# Nanobody designs against quinol monooxygenase YgiN

The target is quinol monooxygenase YgiN from Pseudonocardia endophytica.

Target sequence: MVARYRTAPADADDVARLLVDYAPQVRDEPGCVSFVAARSPDDPASFVLLEHYRDQSAFDQHVNSEHYAAVARDKIRPLLTERAVEFYDTVE

Starting nanobody, numbered sequentially along the chain: QVQLVESGGGVVQAGGSLRLSCAASGSDFIILEAAWYRQAPGNVRRLVAAIHPDSNNTNYEDSVRGRFTISRDNAENTVSLQMNSLKPEDTAIYYCNVNVYLLDGGIIDMSWGQGTQVTVSS

Predicted starting complex, target first:
């Protein structure tokens, strides 16, 4: 899955710091294969997250996790002006 | 795109009640997670209450637990916040936030309402 974030310019550094705190907690999920958060060098208010979960059950556990609620919902989301998620199947 | 219409804000005396409503409209979509956030003067926007697609899965900020109730009506695509026993510290702009699944594109998209003012006077 690919998530795209945009923030107000003033909030971009805070979102980056929150993603640094959040990413290890997602990677510790048994169903998380990989989680990478990246910030655009040309547009510091733009982020992309590359997330891979084993199956739908693993993704459901991710969105119901305490760290998703405490960090993603409670701290990151109020700083986002845009959020979009697209789903992909791996070719393997 | 999904559009949100918020209503129910206003001025109320301490101890009073208000019901906020957030109606979502647009092409084929399903509301996934929805929430109410609030922003008091000089503060950051903070979560008040959230509700998952499974309407029994709710979360509340500690200061509102037992006084506020978030609910959803999937048939009407509305999210509501019942606010009882209001206090002056509840004075803020309240924002509806929804994450929707867009059936036509298979995309999750996030939307903010424009905000509704709640003012609690003593």
């Amino acid at each position: 899955m690919v998530a795209r974030y945009r923030t107000a310019p003033a909030d971009a550094d805070d979102v980056a710091r929150l993603l640094v705190d959040y990413a290890p907690q997602v990677r510790d999920e048994p169903g998380c294969v990989s989680f990478v958060a990246a910030r655009s060098p040309d547009d510091p208010a733009s982020f992309v997250l590359l997330e891979h979960y084993r199956d739908q059950s693993a993704f459901d556990q991710h969105v119901n996790s305490e760290h998703y609620a405490a960090v993603a919902r409670d701290k990151i989301r109020p700083l986002l002006t845009e959020r979009a998620v697209e789903f992909y199947d791996t070719v393997e | 795109q999904v559009q949100l219409v918020e209503s129910g804000g206003g001025v109320v005396q301490a101890g009073g009640s208000l019901r906020l409503s957030c109606a979502a409209s647009g092409s084929d979509f399903i509301i996934l997670e929805a929430a109410w956030y609030r922003q008091a003067p000089g503060n950051v926007r903070r979560l008040v209450a959230a509700i998952h697609p499974d309407s029994n899965n709710t979360n509340y900020e500690d200061s509102v637990r037992g006084r506020f109730t978030i609910s959803r009506d999937n048939a009407e695509n509305t999210v509501s916040l019942q606010m009882n026993s209001l206090k002056p510290e509840d004075t803020a702009i309240y924002y509806c936030n929804v994450n929707v699944y867009l059936l036509d594109g298979g995309i999750i998209d996030m939307s903010w309402g424009q905000g509704t003012q709640v003012t609690v006077s003593s």

All structures here, and all verdicts on whether binding rises, falls or holds, are computed rather than measured.

## Design 1

How would G106R change the starting nanobody's interaction with the target?

Result: It is predicted to weaken it. Gly106, in the binder's CDR3 loop, only grazes target Val85 and Phe87. Arginine adds just a faint touch on Glu86, while binder Ile108 loses its packing against Val85, so the larger residue may disturb its neighbor. The starting design remains the baseline, the best so far.

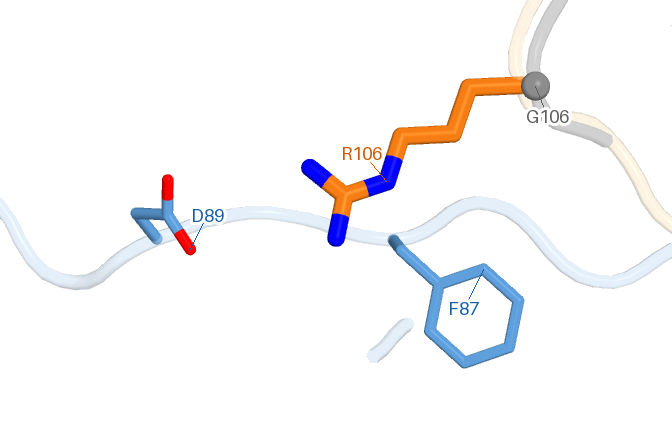
G106R near target Phe87 and Asp89, with the old side chain gray, the new one orange and target residues blue. In every panel, a dashed line is a polar contact in that particular model; the text counts only contacts that most of the models share.

## Design 2

If N99D+I108P were the only difference from the baseline, would binding remain the same?

Result: No, predicted binding drops sharply, and the binder cannot be placed reliably. In CDR3, Asn99 normally hydrogen-bonds to target Arg83. Ile108 rests against target Val85 and Phe87 and forms a backbone hydrogen bond with Val85. Proline lacks the backbone NH used in strand pairing, a plausible cause, though the aspartate may also contribute.

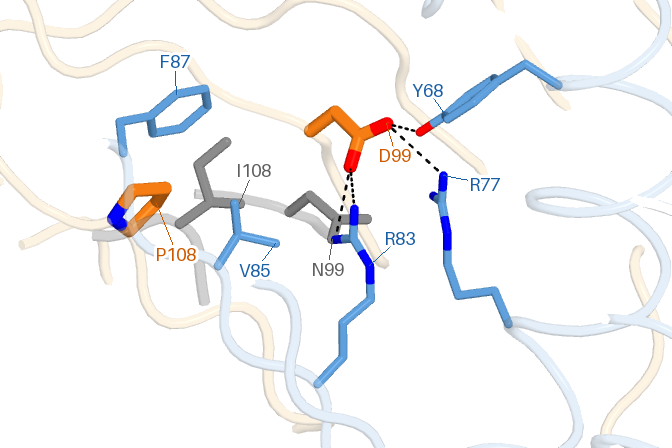
N99D+I108P with target Tyr68, Arg77, Arg83, Val85 and Phe87.

## Design 3

Does N57Y+N59T+G106L make this binder stickier to the target?

Result: No, it is modelled as less sticky. In CDR2, Thr59 still lies against target Arg73 but lacks the hydrogen bond Asn59 makes there. Tyr57 and Leu106 find no lasting partner, where the originals at least brush the target. The missing bond may matter, but no change is tested separately.

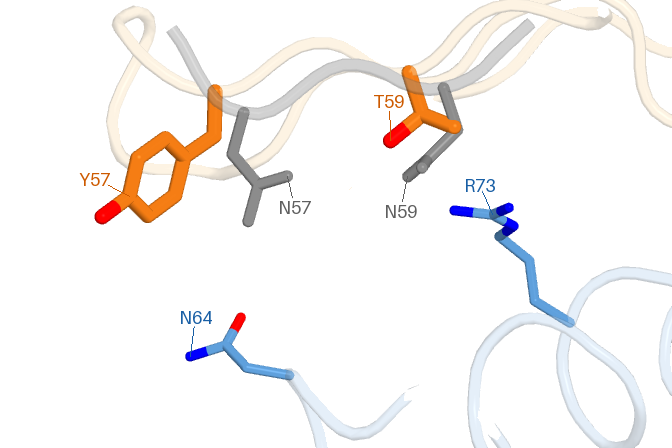
N57Y+N59T with target Asn64 and Arg73.

## Design 4

Assuming the I108L variant were built, would it beat the baseline at binding the target?

Result: Probably not; it is predicted to fall far short. No dependable binding position emerges, so the hold of Ile108 on target Val85 and Phe87 has no clear replacement. Leucine has the same size and greasiness but branches farther from the backbone. Isoleucine's shape and preference for strands may matter, though the contacts do not explain so large a loss.

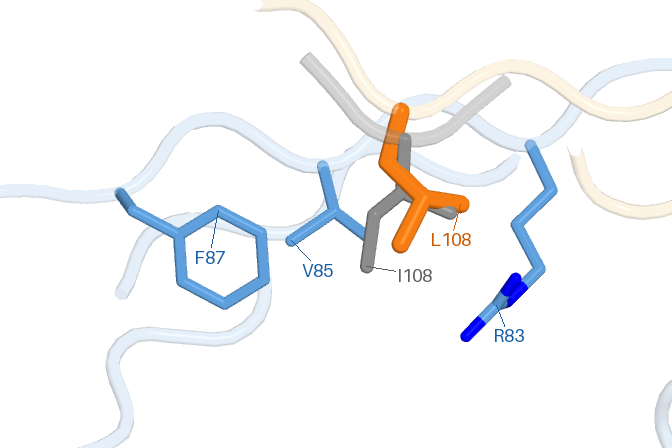
I108L with target Arg83, Val85 and Phe87.

## Design 5

Is binding gained or reduced with N59Y+N99F+M110G?

Result: Greatly reduced, by prediction, with the binder's placement left uncertain. In the baseline, CDR3 residue Met110 nestles among target Arg77, Leu80, Glu82 and Arg83 and pairs its backbone with Arg83. Glycine removes that side chain, while bulky rings replace the asparagines bonded to target Arg73 and Arg83. Any of these could be responsible.

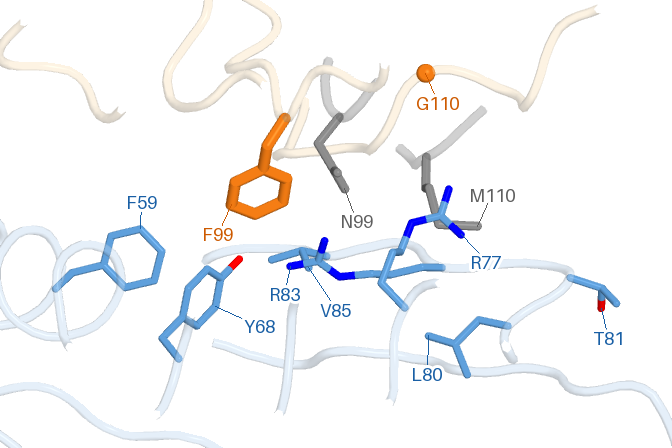
N99F+M110G with target residues including Tyr68, Arg77, Leu80 and Arg83.

## Design 6

How would N57R+N59I+I108L change the interaction with the target?

Result: It is expected to weaken it severely, and no trustworthy complex is found. Isoleucine at 59 cannot supply a side-chain hydrogen bond to target Arg73. However, I108L alone already produces this outcome, so little can be learned about either CDR2 change.

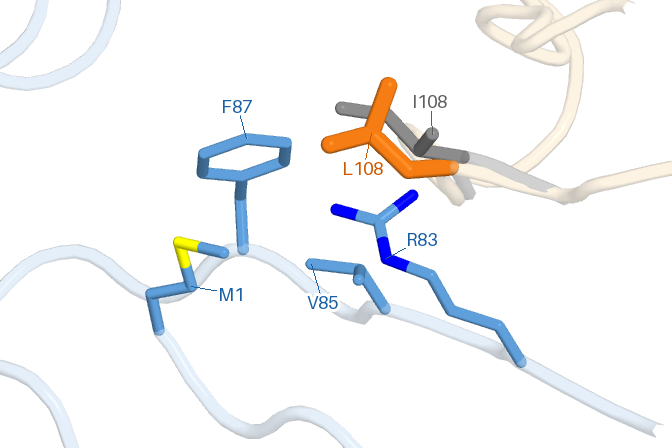
I108L with target Met1, Arg83, Val85 and Phe87.

## Design 7

If N59W+N99H+I108M were the only difference from the baseline, would binding remain the same?

Result: No, computed binding decreases greatly, and the binder has no well-defined position. Rings replace the compact asparagines facing target Arg73 and Arg83, and flexible methionine replaces the isoleucine on Val85 and Phe87. Crowding or a looser strand pairing could each be at work.

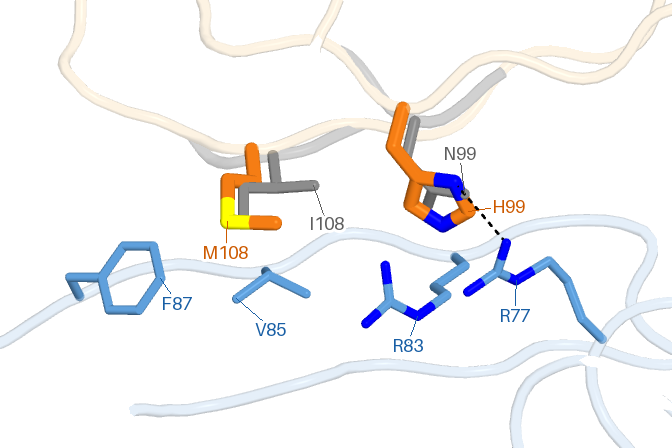
N99H+I108M with target Arg77, Arg83, Val85 and Phe87.

## Design 8

Does I108N make this binder stickier to the target?

Result: No, less sticky in the prediction. Asn108 keeps the backbone bond and packing with target Val85 but loses Phe87, and binder Met110 slips off Arg77, Leu80 and Glu82. Binder Tyr37 and Trp112 gain contact with Arg77, and Asn99 bonds to target Tyr68, apparently without making up the loss. A polar amide seems a poorer match for this greasy patch, although why it fares better than leucine is unclear.

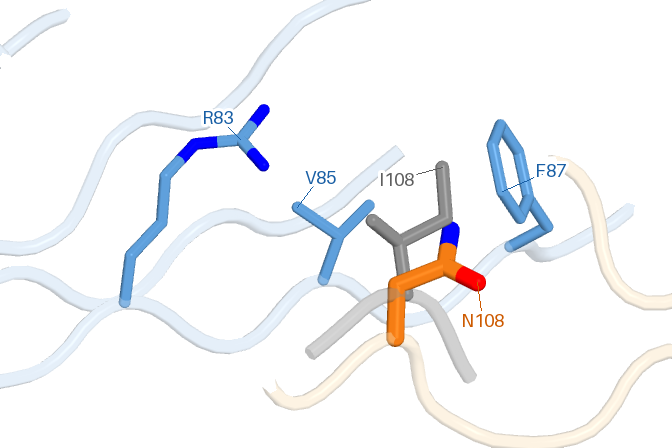
I108N with target Arg83, Val85 and Phe87.

## Design 9

Assuming the D28A variant were built, would it beat the baseline at binding the target?

Result: Probably not; they are predicted to be about even. Position 28, in CDR1, makes no sustained contact as aspartate or alanine, which likely explains why its charge matters little. The starting design is still the baseline.

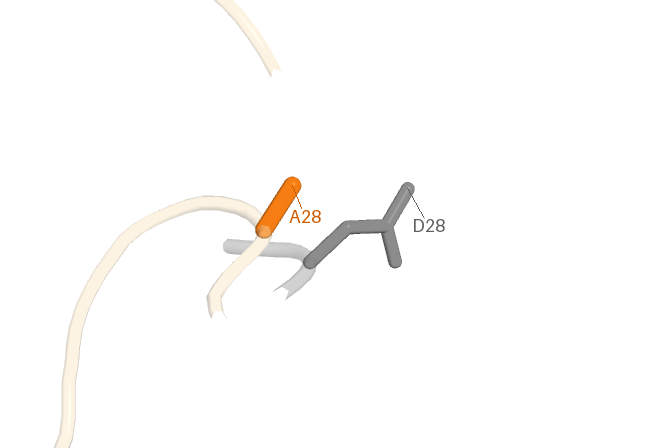
D28A, with no target residue close enough to be drawn.

## Design 10

Is binding gained or reduced with N57D+I107V+I108F?

Result: Predicted binding is much reduced, and no convincing complex forms. Valine shortens the CDR3 side chain lying against target Glu86, phenylalanine enlarges the one on Val85 and Phe87, and aspartate adds charge near Asn64. Position 108 is the natural suspect, given its sensitivity to single changes, but it is not isolated here.

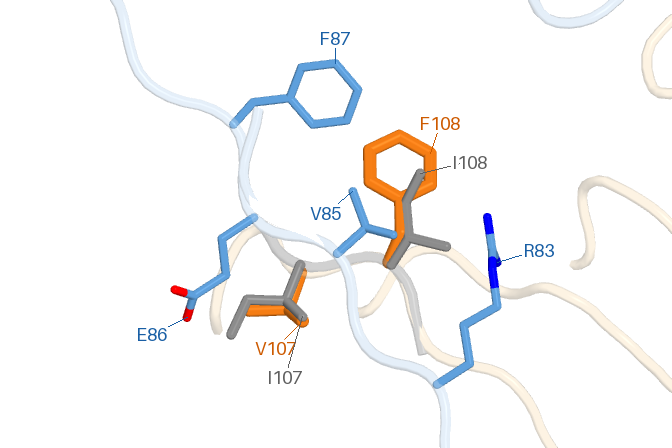
I107V+I108F with target Arg83, Val85, Glu86 and Phe87.

## Design 11

How would Y101W+D109I change the interaction with the target?

Result: It is predicted to strengthen it. In CDR3, Tyr101 has no steady partner, whereas the larger ring of Trp101 reaches target Phe87. Ile109 only skims target Arg83 and Ala84, as Asp109 does. The new aromatic contact is the visible gain, but isoleucine could also help by favoring a strand-like backbone. Both changes enter the baseline.

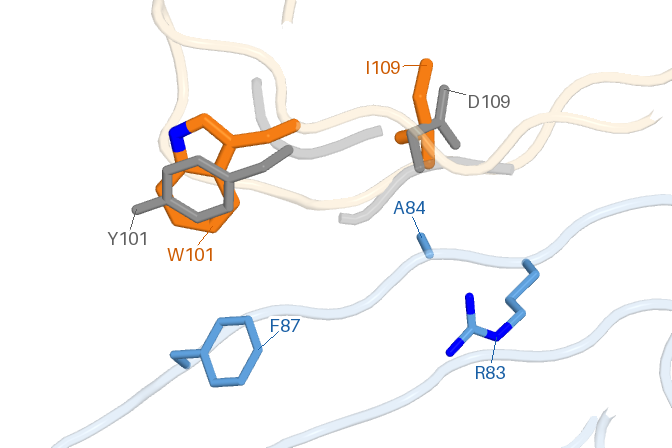
Y101W+D109I with target Arg83, Ala84 and Phe87.

## Design 12

If H52M were the only difference from the baseline, would binding remain the same?

Result: No, modelled binding increases. His52, in CDR2, just grazes target Arg73, while Met52 also brushes Val63 and Asn64. Binder Asn57 gains a hydrogen bond to Asn64 as Asn59 loses its bond to Arg73. Flexible, nonpolar methionine may settle better against this helical surface, though such light contacts only partly explain the gain. H52M is carried forward.

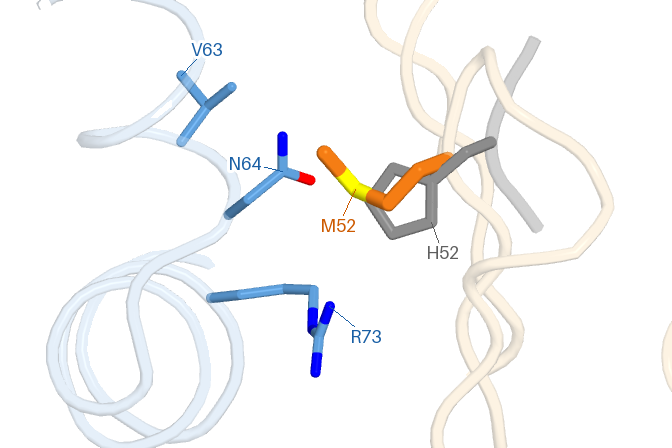
H52M with target Val63, Asn64 and Arg73.

## Design 13

Does I31L+N56G make this binder stickier to the target?

Result: No, it is computed to be less sticky. Neither position 31 in CDR1 nor 56 in CDR2 holds the target before or after, yet binder Glu33 stops packing against target Tyr68. The effect is probably indirect, perhaps through altered loop shape.

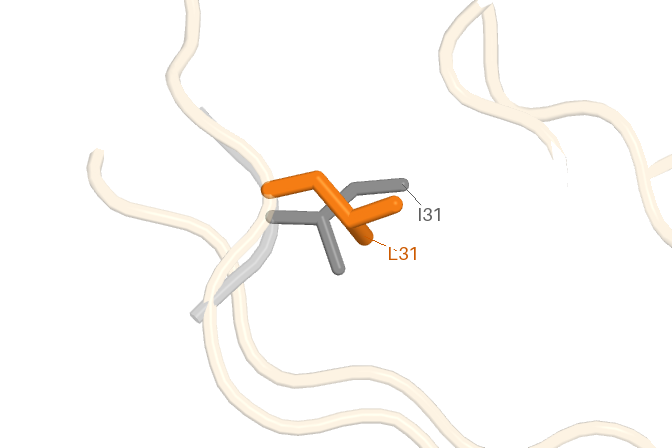
I31L, with no target residue near enough to be shown.

## Design 14

Assuming the N57K+G105I+I109L variant were built, would it beat the baseline at binding the target?

Result: Probably not; the prediction puts them roughly level. Lys57 preserves the hydrogen bond to target Asn64, CDR3 position 105 stays out of steady contact, and Leu109 remains a glancing neighbor of Arg83 while also brushing Ala84. Binder Asn59 regains its bond to Arg73, without a net benefit. The baseline stands.

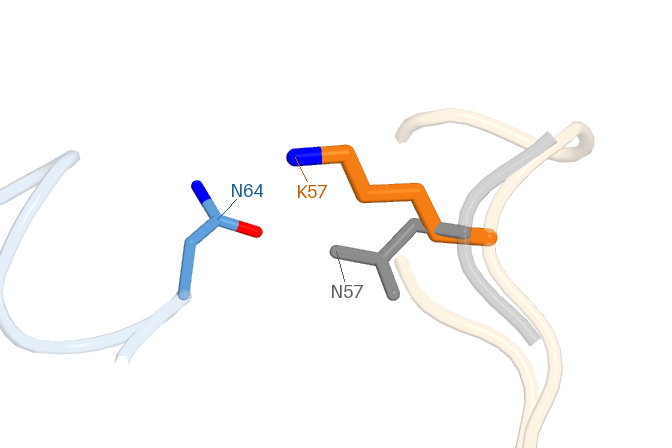
N57K with target Asn64.

## Design 15

Is binding gained or reduced with P53A+N57K?

Result: Neither; predicted binding is essentially unchanged. CDR2 position 53 has no regular partner as proline or alanine. This time Lys57 does not keep the hydrogen bond to target Asn64, which suggests that bond is dispensable. Neither change is kept.

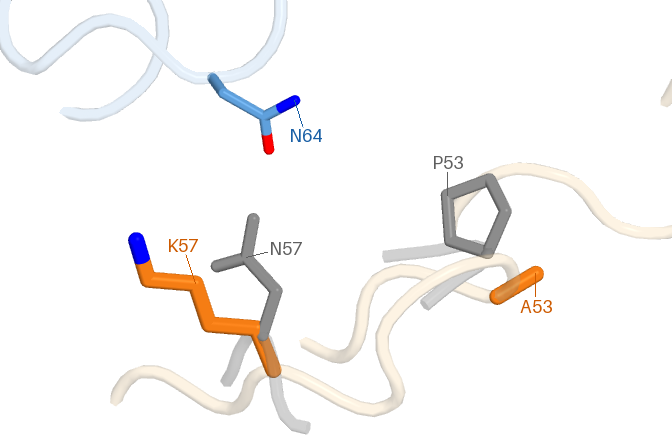
P53A+N57K with target Asn64.

## Design 16

How would L32V+D54K+N59S change the interaction with the target?

Result: It is expected to strengthen it. In CDR2, Asp54 has no steady contact, but Lys54 forms a salt bridge with target Asp60, putting an opposite charge where a like one was. Little Ser59 hydrogen-bonds to target Arg73, which the baseline's Asn59 only skims. Position 32, in CDR1, stays out of contact, and binder Asn57 lets go of Asn64. The new polar links plausibly share the credit, and all three changes join the baseline.

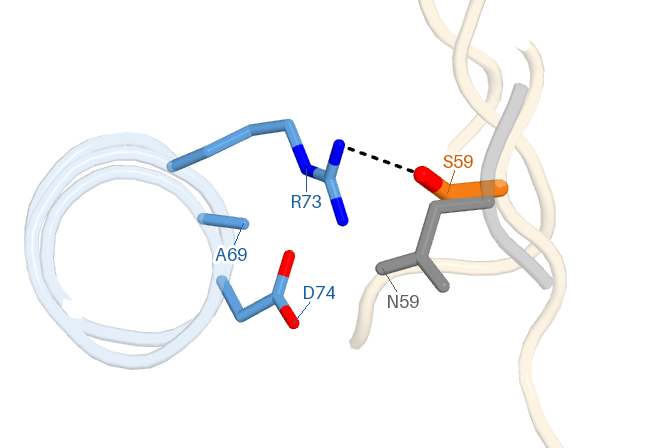
N59S with target Ala69, Arg73 and Asp74.

## Design 17

If E33S+I108G were the only difference from the baseline, would binding remain the same?

Result: No, predicted binding decreases. Glu33, in CDR1, forms a salt bridge with target Arg77 and both hydrogen-bonds to and leans on Tyr68; short, neutral serine does none of this. Gly108 keeps the backbone bond to Val85 but has no side chain to cover Val85 and Phe87. Binder Met52, Pro53 and Lys54 gain packing against target Arg73, Val63 and Asp60 respectively, seemingly too little to compensate. Both changes are dropped.

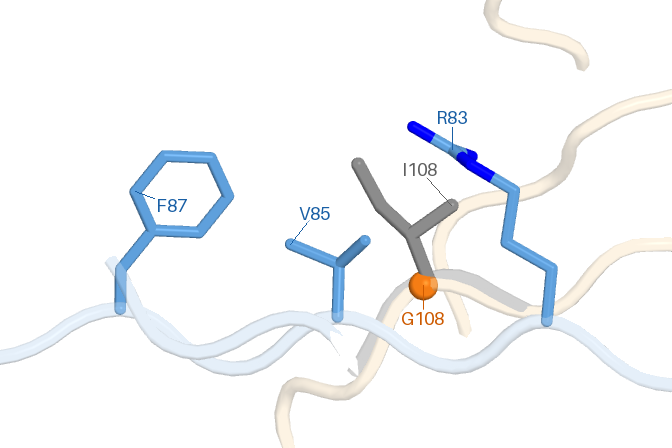
I108G with target Arg83, Val85 and Phe87.

## Which design comes out best?

Design 16 does. It carries L32V+H52M+D54K+N59S+Y101W+D109I and is predicted to bind far better than the starting nanobody, with a confidently modelled interface.

Final sequence: QVQLVESGGGVVQAGGSLRLSCAASGSDFIIVEAAWYRQAPGNVRRLVAAIMPKSNNTSYEDSVRGRFTISRDNAENTVSLQMNSLKPEDTAIYYCNVNVWLLDGGIIIMSWGQGTQVTVSS

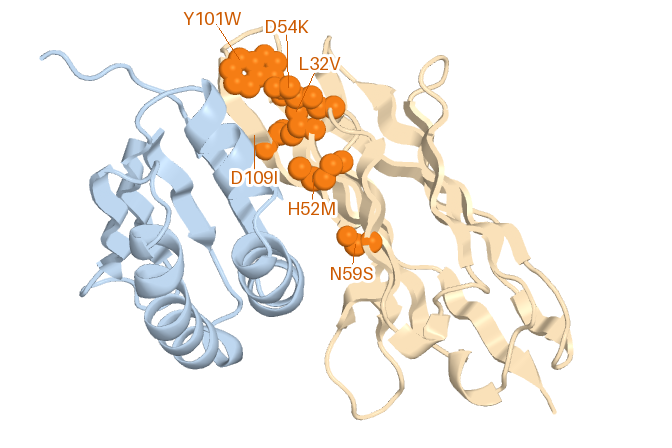
The whole final complex, with the target pale blue, the binder pale orange and side chains that differ from the start as orange spheres.

## What does this target want from a binder?

The predictions favor a CDR3 that pairs with the target's strand, through backbone bonds from Ile108 to Val85 and Met110 to Arg83. Nonpolar side chains dress this pairing: Ile107 on Glu86, Ile108 on Val85 and Phe87, Trp101 on Phe87, and Met110 between Arg77 and Arg83. Compact, polar Asn99 bonds to Arg83.

On the target's helices, they favor complementary charges and small polar groups: binder Glu33 for Arg77 and Tyr68, Lys54 for Asp60, and Ser59 for Arg73, with flexible Met52 against Val63. The binder's framework also contributes, although it is never varied. Tyr37, Arg45 and Trp112 surround target Pro78, and Leu47 meets Asp74.

Above all, the predictions argue against replacing Ile108, even with leucine. They also disfavor arginine at 106 and shortening Glu33 together with Ile108. Large side chains at 59, replacements for Asn99 and removal of the Met110 side chain appear only in poorly faring combinations, so those warnings are less certain.